Fitting a helical minibinder to a MoaD/ThiS family protein

The site on this MoaD/ThiS family protein from Solirubrobacterales mixes greasy side chains, glycine-containing loops and a few polar groups. A binder has to cover the hydrocarbon without burying polar atoms that are left with no partner. No binding was measured, and every structure and outcome here comes from a prediction model.

The target sequence is MIHVRVRLGVGLARLAPAPVVSLDLPDDATVADALASLGAAQPDLAGPLHSALPVVGGEHAHRGRPLASGDEVALLMPISGGT

The starting binder, an 80-residue minibinder, is SRTREAMIRLMERLVERYNLNMSEEEIEEIVILFIIFYRYFGGDREVFAEKFYKVAKFYGIEEGDAEAILDEMIRLYESQ

Predicted structure:
């Protein structure tokens, strides 16, 4: 298992009891797996997570990006081009 | 990174200048979003500005202030 922290950006943090969520994930987990685990644990986030922008180390992280234990994923609420 | 830190310090000064109500976390978020959007959309200044203005509105920055702030952020970022 790897231990990953998810930091919720301001817009998402309003939908959760805490601004940081700790996850235990399989050793081969990706950003996508972290988002799926978070959405399953916190249903109010599941919809908004589809449009969230994941950031690791201050850079955009594609959903297929592998995670390592101790990683922190920031989830920012991007304004999509249509809204 | 040195560029991100410089941008954060600029944004801190702009928060004071424009009397914005933004936390340290919000300042980091808008700087990260600026850099990402510049990387993806910086080749089309009008599209980039439009996307940044929506981000600025999300963080409570008035449209007129957002234009001035974006100009300063672009100027610093392109000088790095």
């Amino acid at each position: 298992m790897i231990h990953v922290r998810v930091r919720l950006g301001v817009g998402l943090a309003r939908l959760a009891p805490a601004p940081v969520v700790s996850l235990d994930l399989p050793d081969d987990a990706t950003v996508a797996d972290a988002l799926a685990s978070l959405g399953a644990a916190q249903p109010d986030l599941a919809g908004p997570l589809h449009s969230a922008l994941p950031v690791v180390g201050g850079e955009h992280a594609h959903r297929g990006r592998p995670l390592a234990s101790g990683d922190e994923v920031a989830l920012l609420m991007p304004i999509s081009g249509g809204t | 990174s040195r560029t991100r830190e410089a941008m954060i310090r600029l944004m801190e000064r702009l928060v004071e200048r424009y009397n914005l109500n933004m936390s340290e976390e919000e300042i980091e978020e808008i700087v990260i979003l600026f850099i990402i959007f510049y990387r993806y959309f910086g080749g089309d200044r009008e599209v980039f500005a439009e996307k940044f203005y929506k981000v600025a509105k999300f963080y409570g920055i008035e449209e007129g202030d957002a234009e001035a702030i974006l100009d300063e952020m672009i100027r610093l970022y392109e000088s790095q």

The binder lays its second helix across the site, with help from the third. Each round modifies the incumbent, the best design so far, and is judged against it.

Round one puts glycine in place of the binder's Phe58, a third-helix residue resting on the target's Gly11 and Met77. Predicted affinity is much lower. The model cannot place the variant with confidence, perhaps because this design relies on the ring to cover those residues.

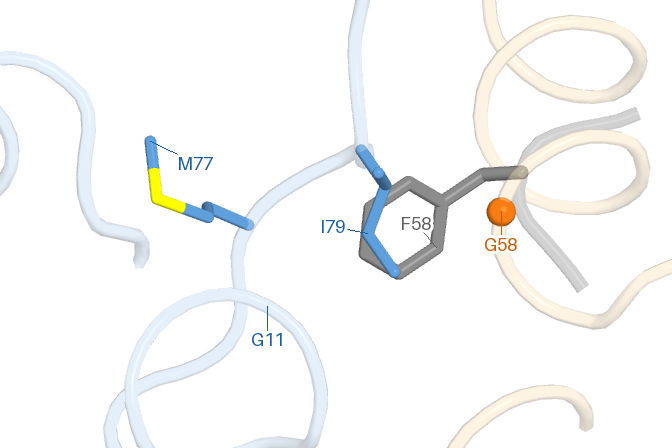
Glycine in place of Phe58 near the target's Gly11, Met77 and Ile79, with the old side chain gray, the new residue orange and target residues blue. In every panel, a dashed line is a polar contact in that particular model; a bond that most other predictions lack is treated as absent in the text.

Round two tries tyrosine in place of Arg4, which grazes the target's Gly57 and Gly58 from the first helix. Predicted binding is reduced. No reliable pose emerges, and so slight an original contact does little to explain the loss.

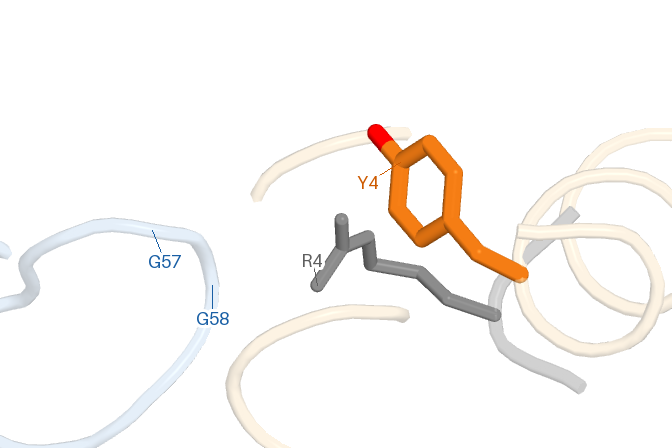
Tyrosine in place of Arg4, with the target's Gly57 and Gly58.

In round three, threonine takes the place of Ile36, which lies against the target's Leu53 and His60 from the second helix. The variant is predicted to bind more weakly. Its placement is uncertain, but a smaller, more polar side chain probably covers this patch less well.

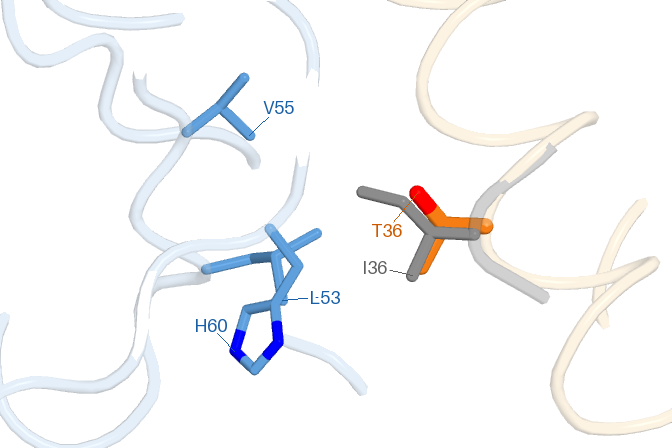
Threonine in place of Ile36, with the target's Leu53, Val55 and His60.

Round four has tyrosine in place of Glu25, a second-helix residue that forms a salt bridge with the target's Arg7. Predicted binding is essentially unchanged. The ring now leans on Arg7, so packing may roughly make up for the lost charge pair.

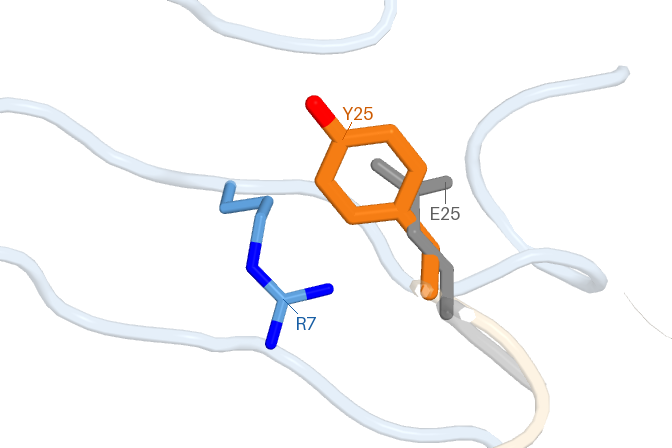
Tyrosine in place of Glu25, with the target's Arg7.

Round five introduces tyrosine in place of Lys51, a third-helix residue with no consistent target contact. Predicted affinity is far lower. There is no trustworthy pose, and the contacts offer no explanation.

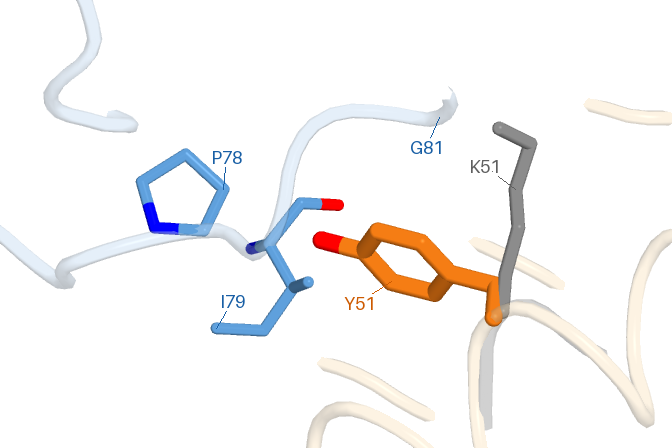
Tyrosine in place of Lys51, overlaid on the earlier pose, with the target's Pro78, Ile79 and Gly81.

Round six sets methionine in place of Phe58, the ring against the target's Gly11 and Met77. This design is predicted to bind more weakly. The model settles on no arrangement; in these surroundings, a flexible hydrophobic chain seems an incomplete replacement for a flat ring.

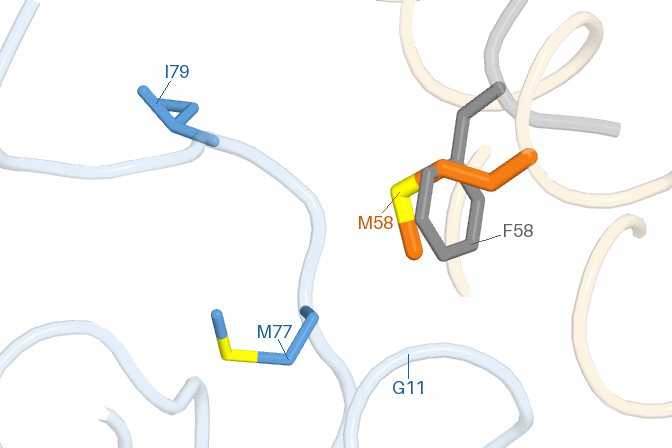
Methionine in place of Phe58, with the target's Gly11, Met77 and Ile79.

Round seven combines phenylalanine in place of Leu33, aspartate in place of Tyr40 and isoleucine in place of the binder's Val55. The originals respectively pack on the target's Leu76, hydrogen-bond to its His60 and brush its Ile79. Predicted binding is greatly reduced. The pose is unresolved, and although crowding or a lost hydrogen bond could be responsible, no single substitution can be blamed.

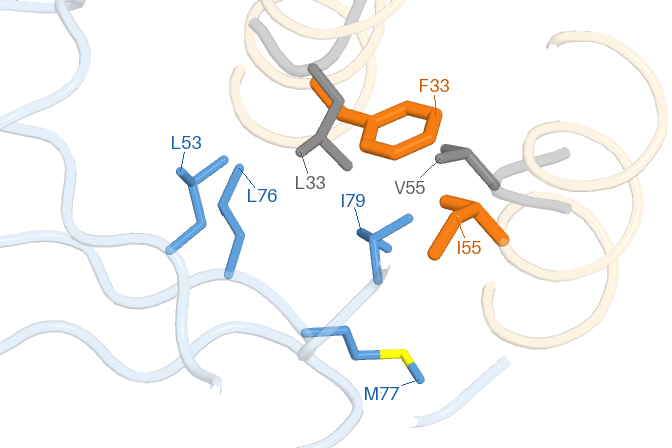
Phenylalanine in place of Leu33 and isoleucine in place of Val55, with the target's Leu53, Leu76, Met77 and Ile79.

Round eight puts phenylalanine in place of Glu29. This second-helix glutamate fits against the target's Gly9, Val10 and Leu76 and hydrogen-bonds to the Val10 backbone. Predicted affinity is much lower. No dependable pose results, plausibly because the ring adds bulk and cannot accept that hydrogen bond.

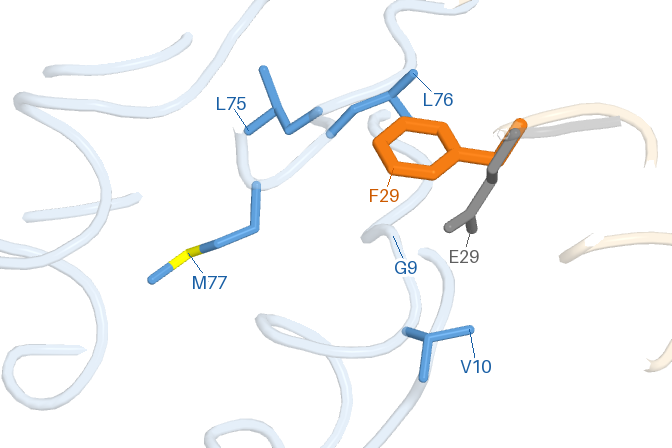
Phenylalanine in place of Glu29, overlaid on the earlier pose, with the target's Gly9, Val10, Leu75, Leu76 and Met77.

Round nine tries methionine in place of Glu26, which sits on the target's Val10 from the second helix. Predicted affinity is higher, and this design becomes the incumbent. Methionine touches the same valine, so the likely gain is chemical: a nonpolar chain suits that neighbor better than a carboxylate that needs water.

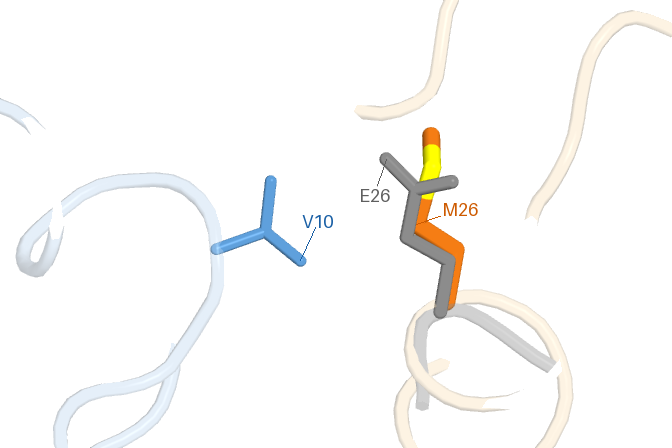
Methionine in place of Glu26, with the target's Val10.

Round ten, with Met26 carried forward, has glycine in place of Phe58, whose ring now meets the target's Gly11, Met77 and Pro78. The variant is predicted to bind far more weakly. The glycine makes a backbone-to-backbone hydrogen bond with the target's Ile79, which apparently does not repay the lost packing here.

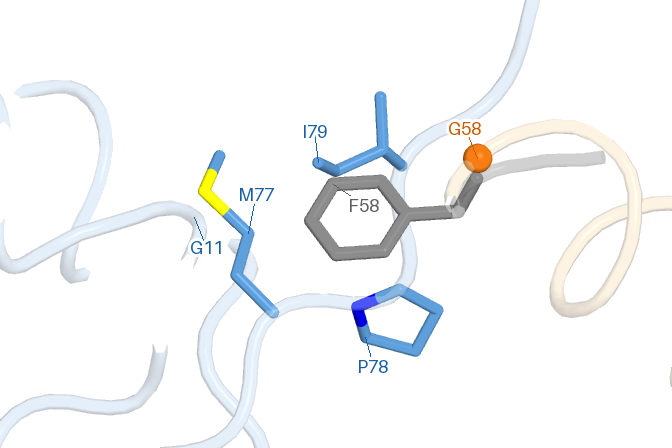
Glycine in place of Phe58, with the target's Gly11, Met77, Pro78 and Ile79.

In round eleven, arginine takes the place of Glu29, which still contacts the target's Gly9, Val10 and Leu76 and bonds to the Val10 backbone. Predicted binding is sharply reduced. The placement is unreliable, but arginine is longer and donates hydrogen bonds, whereas this spot probably needs an acceptor.

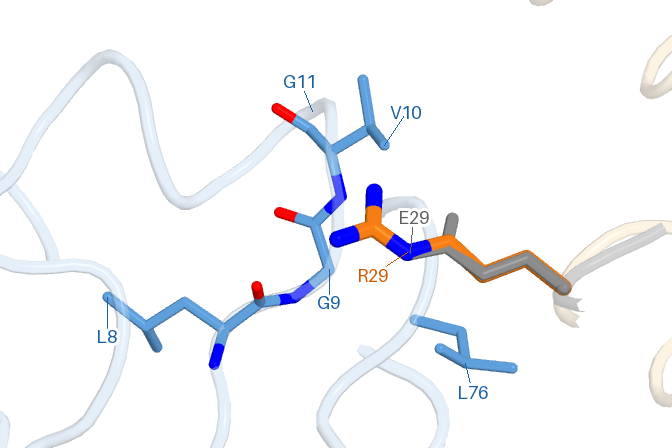
Arginine in place of Glu29, overlaid on the earlier pose, with the target's Leu8, Gly9, Val10, Gly11 and Leu76.

Round twelve brings alanine in place of Arg4, aspartate in place of Glu29 and valine in place of Ile36. On the target, Arg4 skims Gly57 and Gly58, Glu29 engages Gly9, Val10 and Leu76, and Ile36 covers Leu53 and His60. Predicted affinity is far lower. No convincing pose is found. All three side chains are shorter and may fail to reach their partners, but their effects cannot be separated.

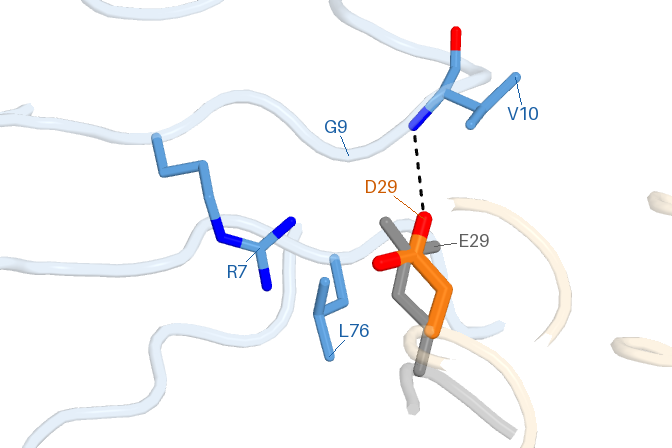
Aspartate in place of Glu29, with the target's Arg7, Gly9, Val10 and Leu76.

Round thirteen uses isoleucine in place of Glu25, methionine in place of Ile36 and asparagine in place of Tyr40. In this incumbent, Glu25 rests on the target's Val10, Ile36 on its Leu53 and His60, and Tyr40 both packs against and hydrogen-bonds to His60. The combination is predicted to bind much more weakly. Its pose is in doubt; changing both partners of His60 may be costly, though the substitution at 25 could also contribute.

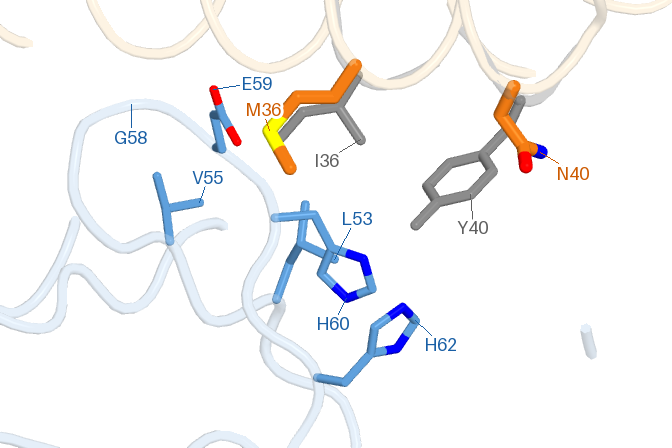
Methionine in place of Ile36 and asparagine in place of Tyr40, overlaid on the earlier pose, with the target's Leu53, Val55, Gly58, Glu59, His60 and His62.

Round fourteen places glutamine at Glu25, which lies against the target's Val10. Predicted binding is improved, and Gln25 joins Met26 in the incumbent. Glutamine keeps the Val10 contact and adds a hydrogen bond to the backbone of the target's Leu8, while the binder's Tyr59 also comes to rest on Val10. The amide probably helps because it is neutral and, unlike a carboxylate, can donate a hydrogen bond.

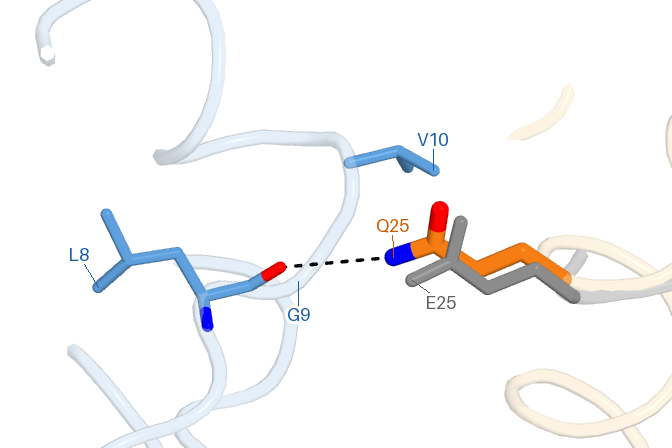
Glutamine in place of Glu25, with the target's Leu8, Gly9 and Val10.

Round fifteen combines glutamate in place of Tyr40, threonine in place of Lys54 and glycine in place of Phe58. Tyr40 packs against and bonds to the target's His60, Lys54 just reaches its Met77 and Thr83, and Phe58 covers its Val10, Met77 and Pro78. Predicted affinity is higher, and all three substitutions enter the incumbent.

Glu40 keeps a hydrogen bond to His60, Thr54 makes no lasting contact, and the binder's Gly58 lightly touches the target's Ile79 and Ser80. The binder's Tyr59 now packs on Ile79, while its Arg39 loses a salt bridge to the target's Glu59. Glycine alone was costly twice, so its effect appears to depend on its surroundings. Repacking around Tyr59 may compensate for the missing ring, but no one substitution can take the credit.

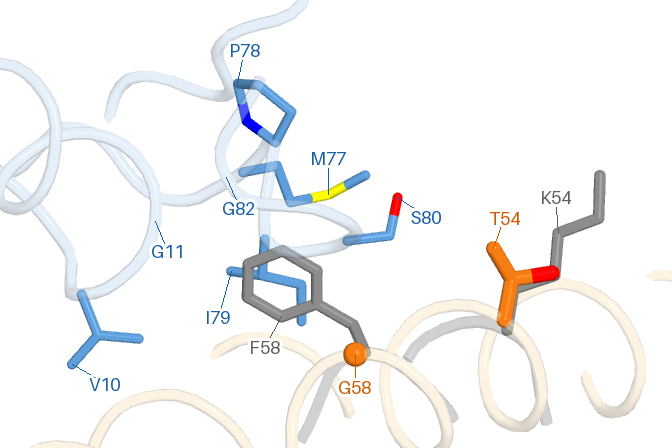
Glycine in place of Phe58 and threonine in place of Lys54, with the target's Val10, Gly11, Met77, Pro78, Ile79, Ser80 and Gly82.

Round sixteen tries glutamine in place of Arg4, which only brushes the target's Gly58. Predicted binding is greatly reduced. Gln4 has no persistent target contact, and the binder's Tyr59 loses its packing on Ile79. Arg4 may help position the helices indirectly, though its own contacts do not show how.

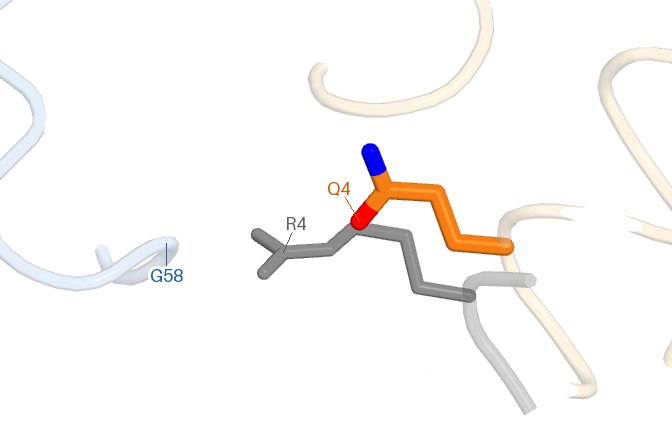
Glutamine in place of Arg4, with the target's Gly58.

The best design overall is the one from round fifteen, carrying Gln25, Met26, Glu40, Thr54 and Gly58. It has a confidently modelled interface and is predicted to bind far more tightly than the starting binder.

Its sequence is SRTREAMIRLMERLVERYNLNMSEQMIEEIVILFIIFYREFGGDREVFAEKFYTVAKGYGIEEGDAEAILDEMIRLYESQ

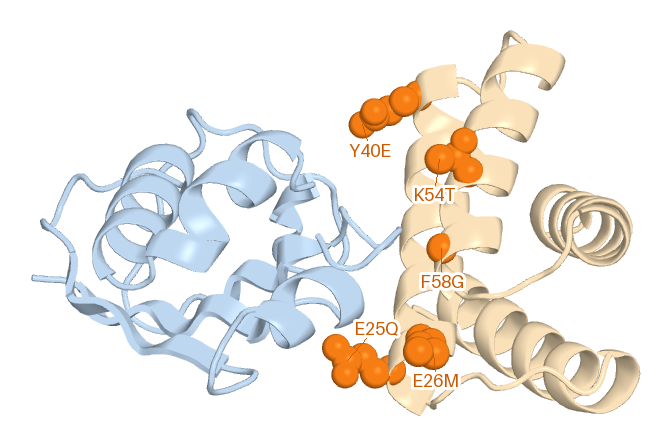
The final complex, with the target pale blue, the binder pale orange and side chains that differ from the start shown as orange spheres.

The predictions favor a binder whose second helix pairs hydrophobic cover with well-placed hydrogen bonds. Around the target's Val10, they favor glutamate at binder position 29 to bond to the backbone, a neutral amide at 25 to reach the Leu8 backbone, and nonpolar methionine at 26. The binder's Ile32 and Leu33 cover the target's Val55, Leu76 and Met77, although neither was varied alone. The target's His60 is met by isoleucine at 36 and a hydrogen-bonding side chain at 40. From the third helix, the binder's Val55 and Tyr59 supply hydrophobic packing on the target's Met77 and Ile79.

The predictions argue against a ring or a positive charge at binder position 29, a small polar residue at 36, and tyrosine at 51. They also favor keeping Arg4, despite its faint contact. Phe58 is best retained unless other positions change with it, since glycine there is favored only in the design that also carries Gln25, Glu40 and Thr54.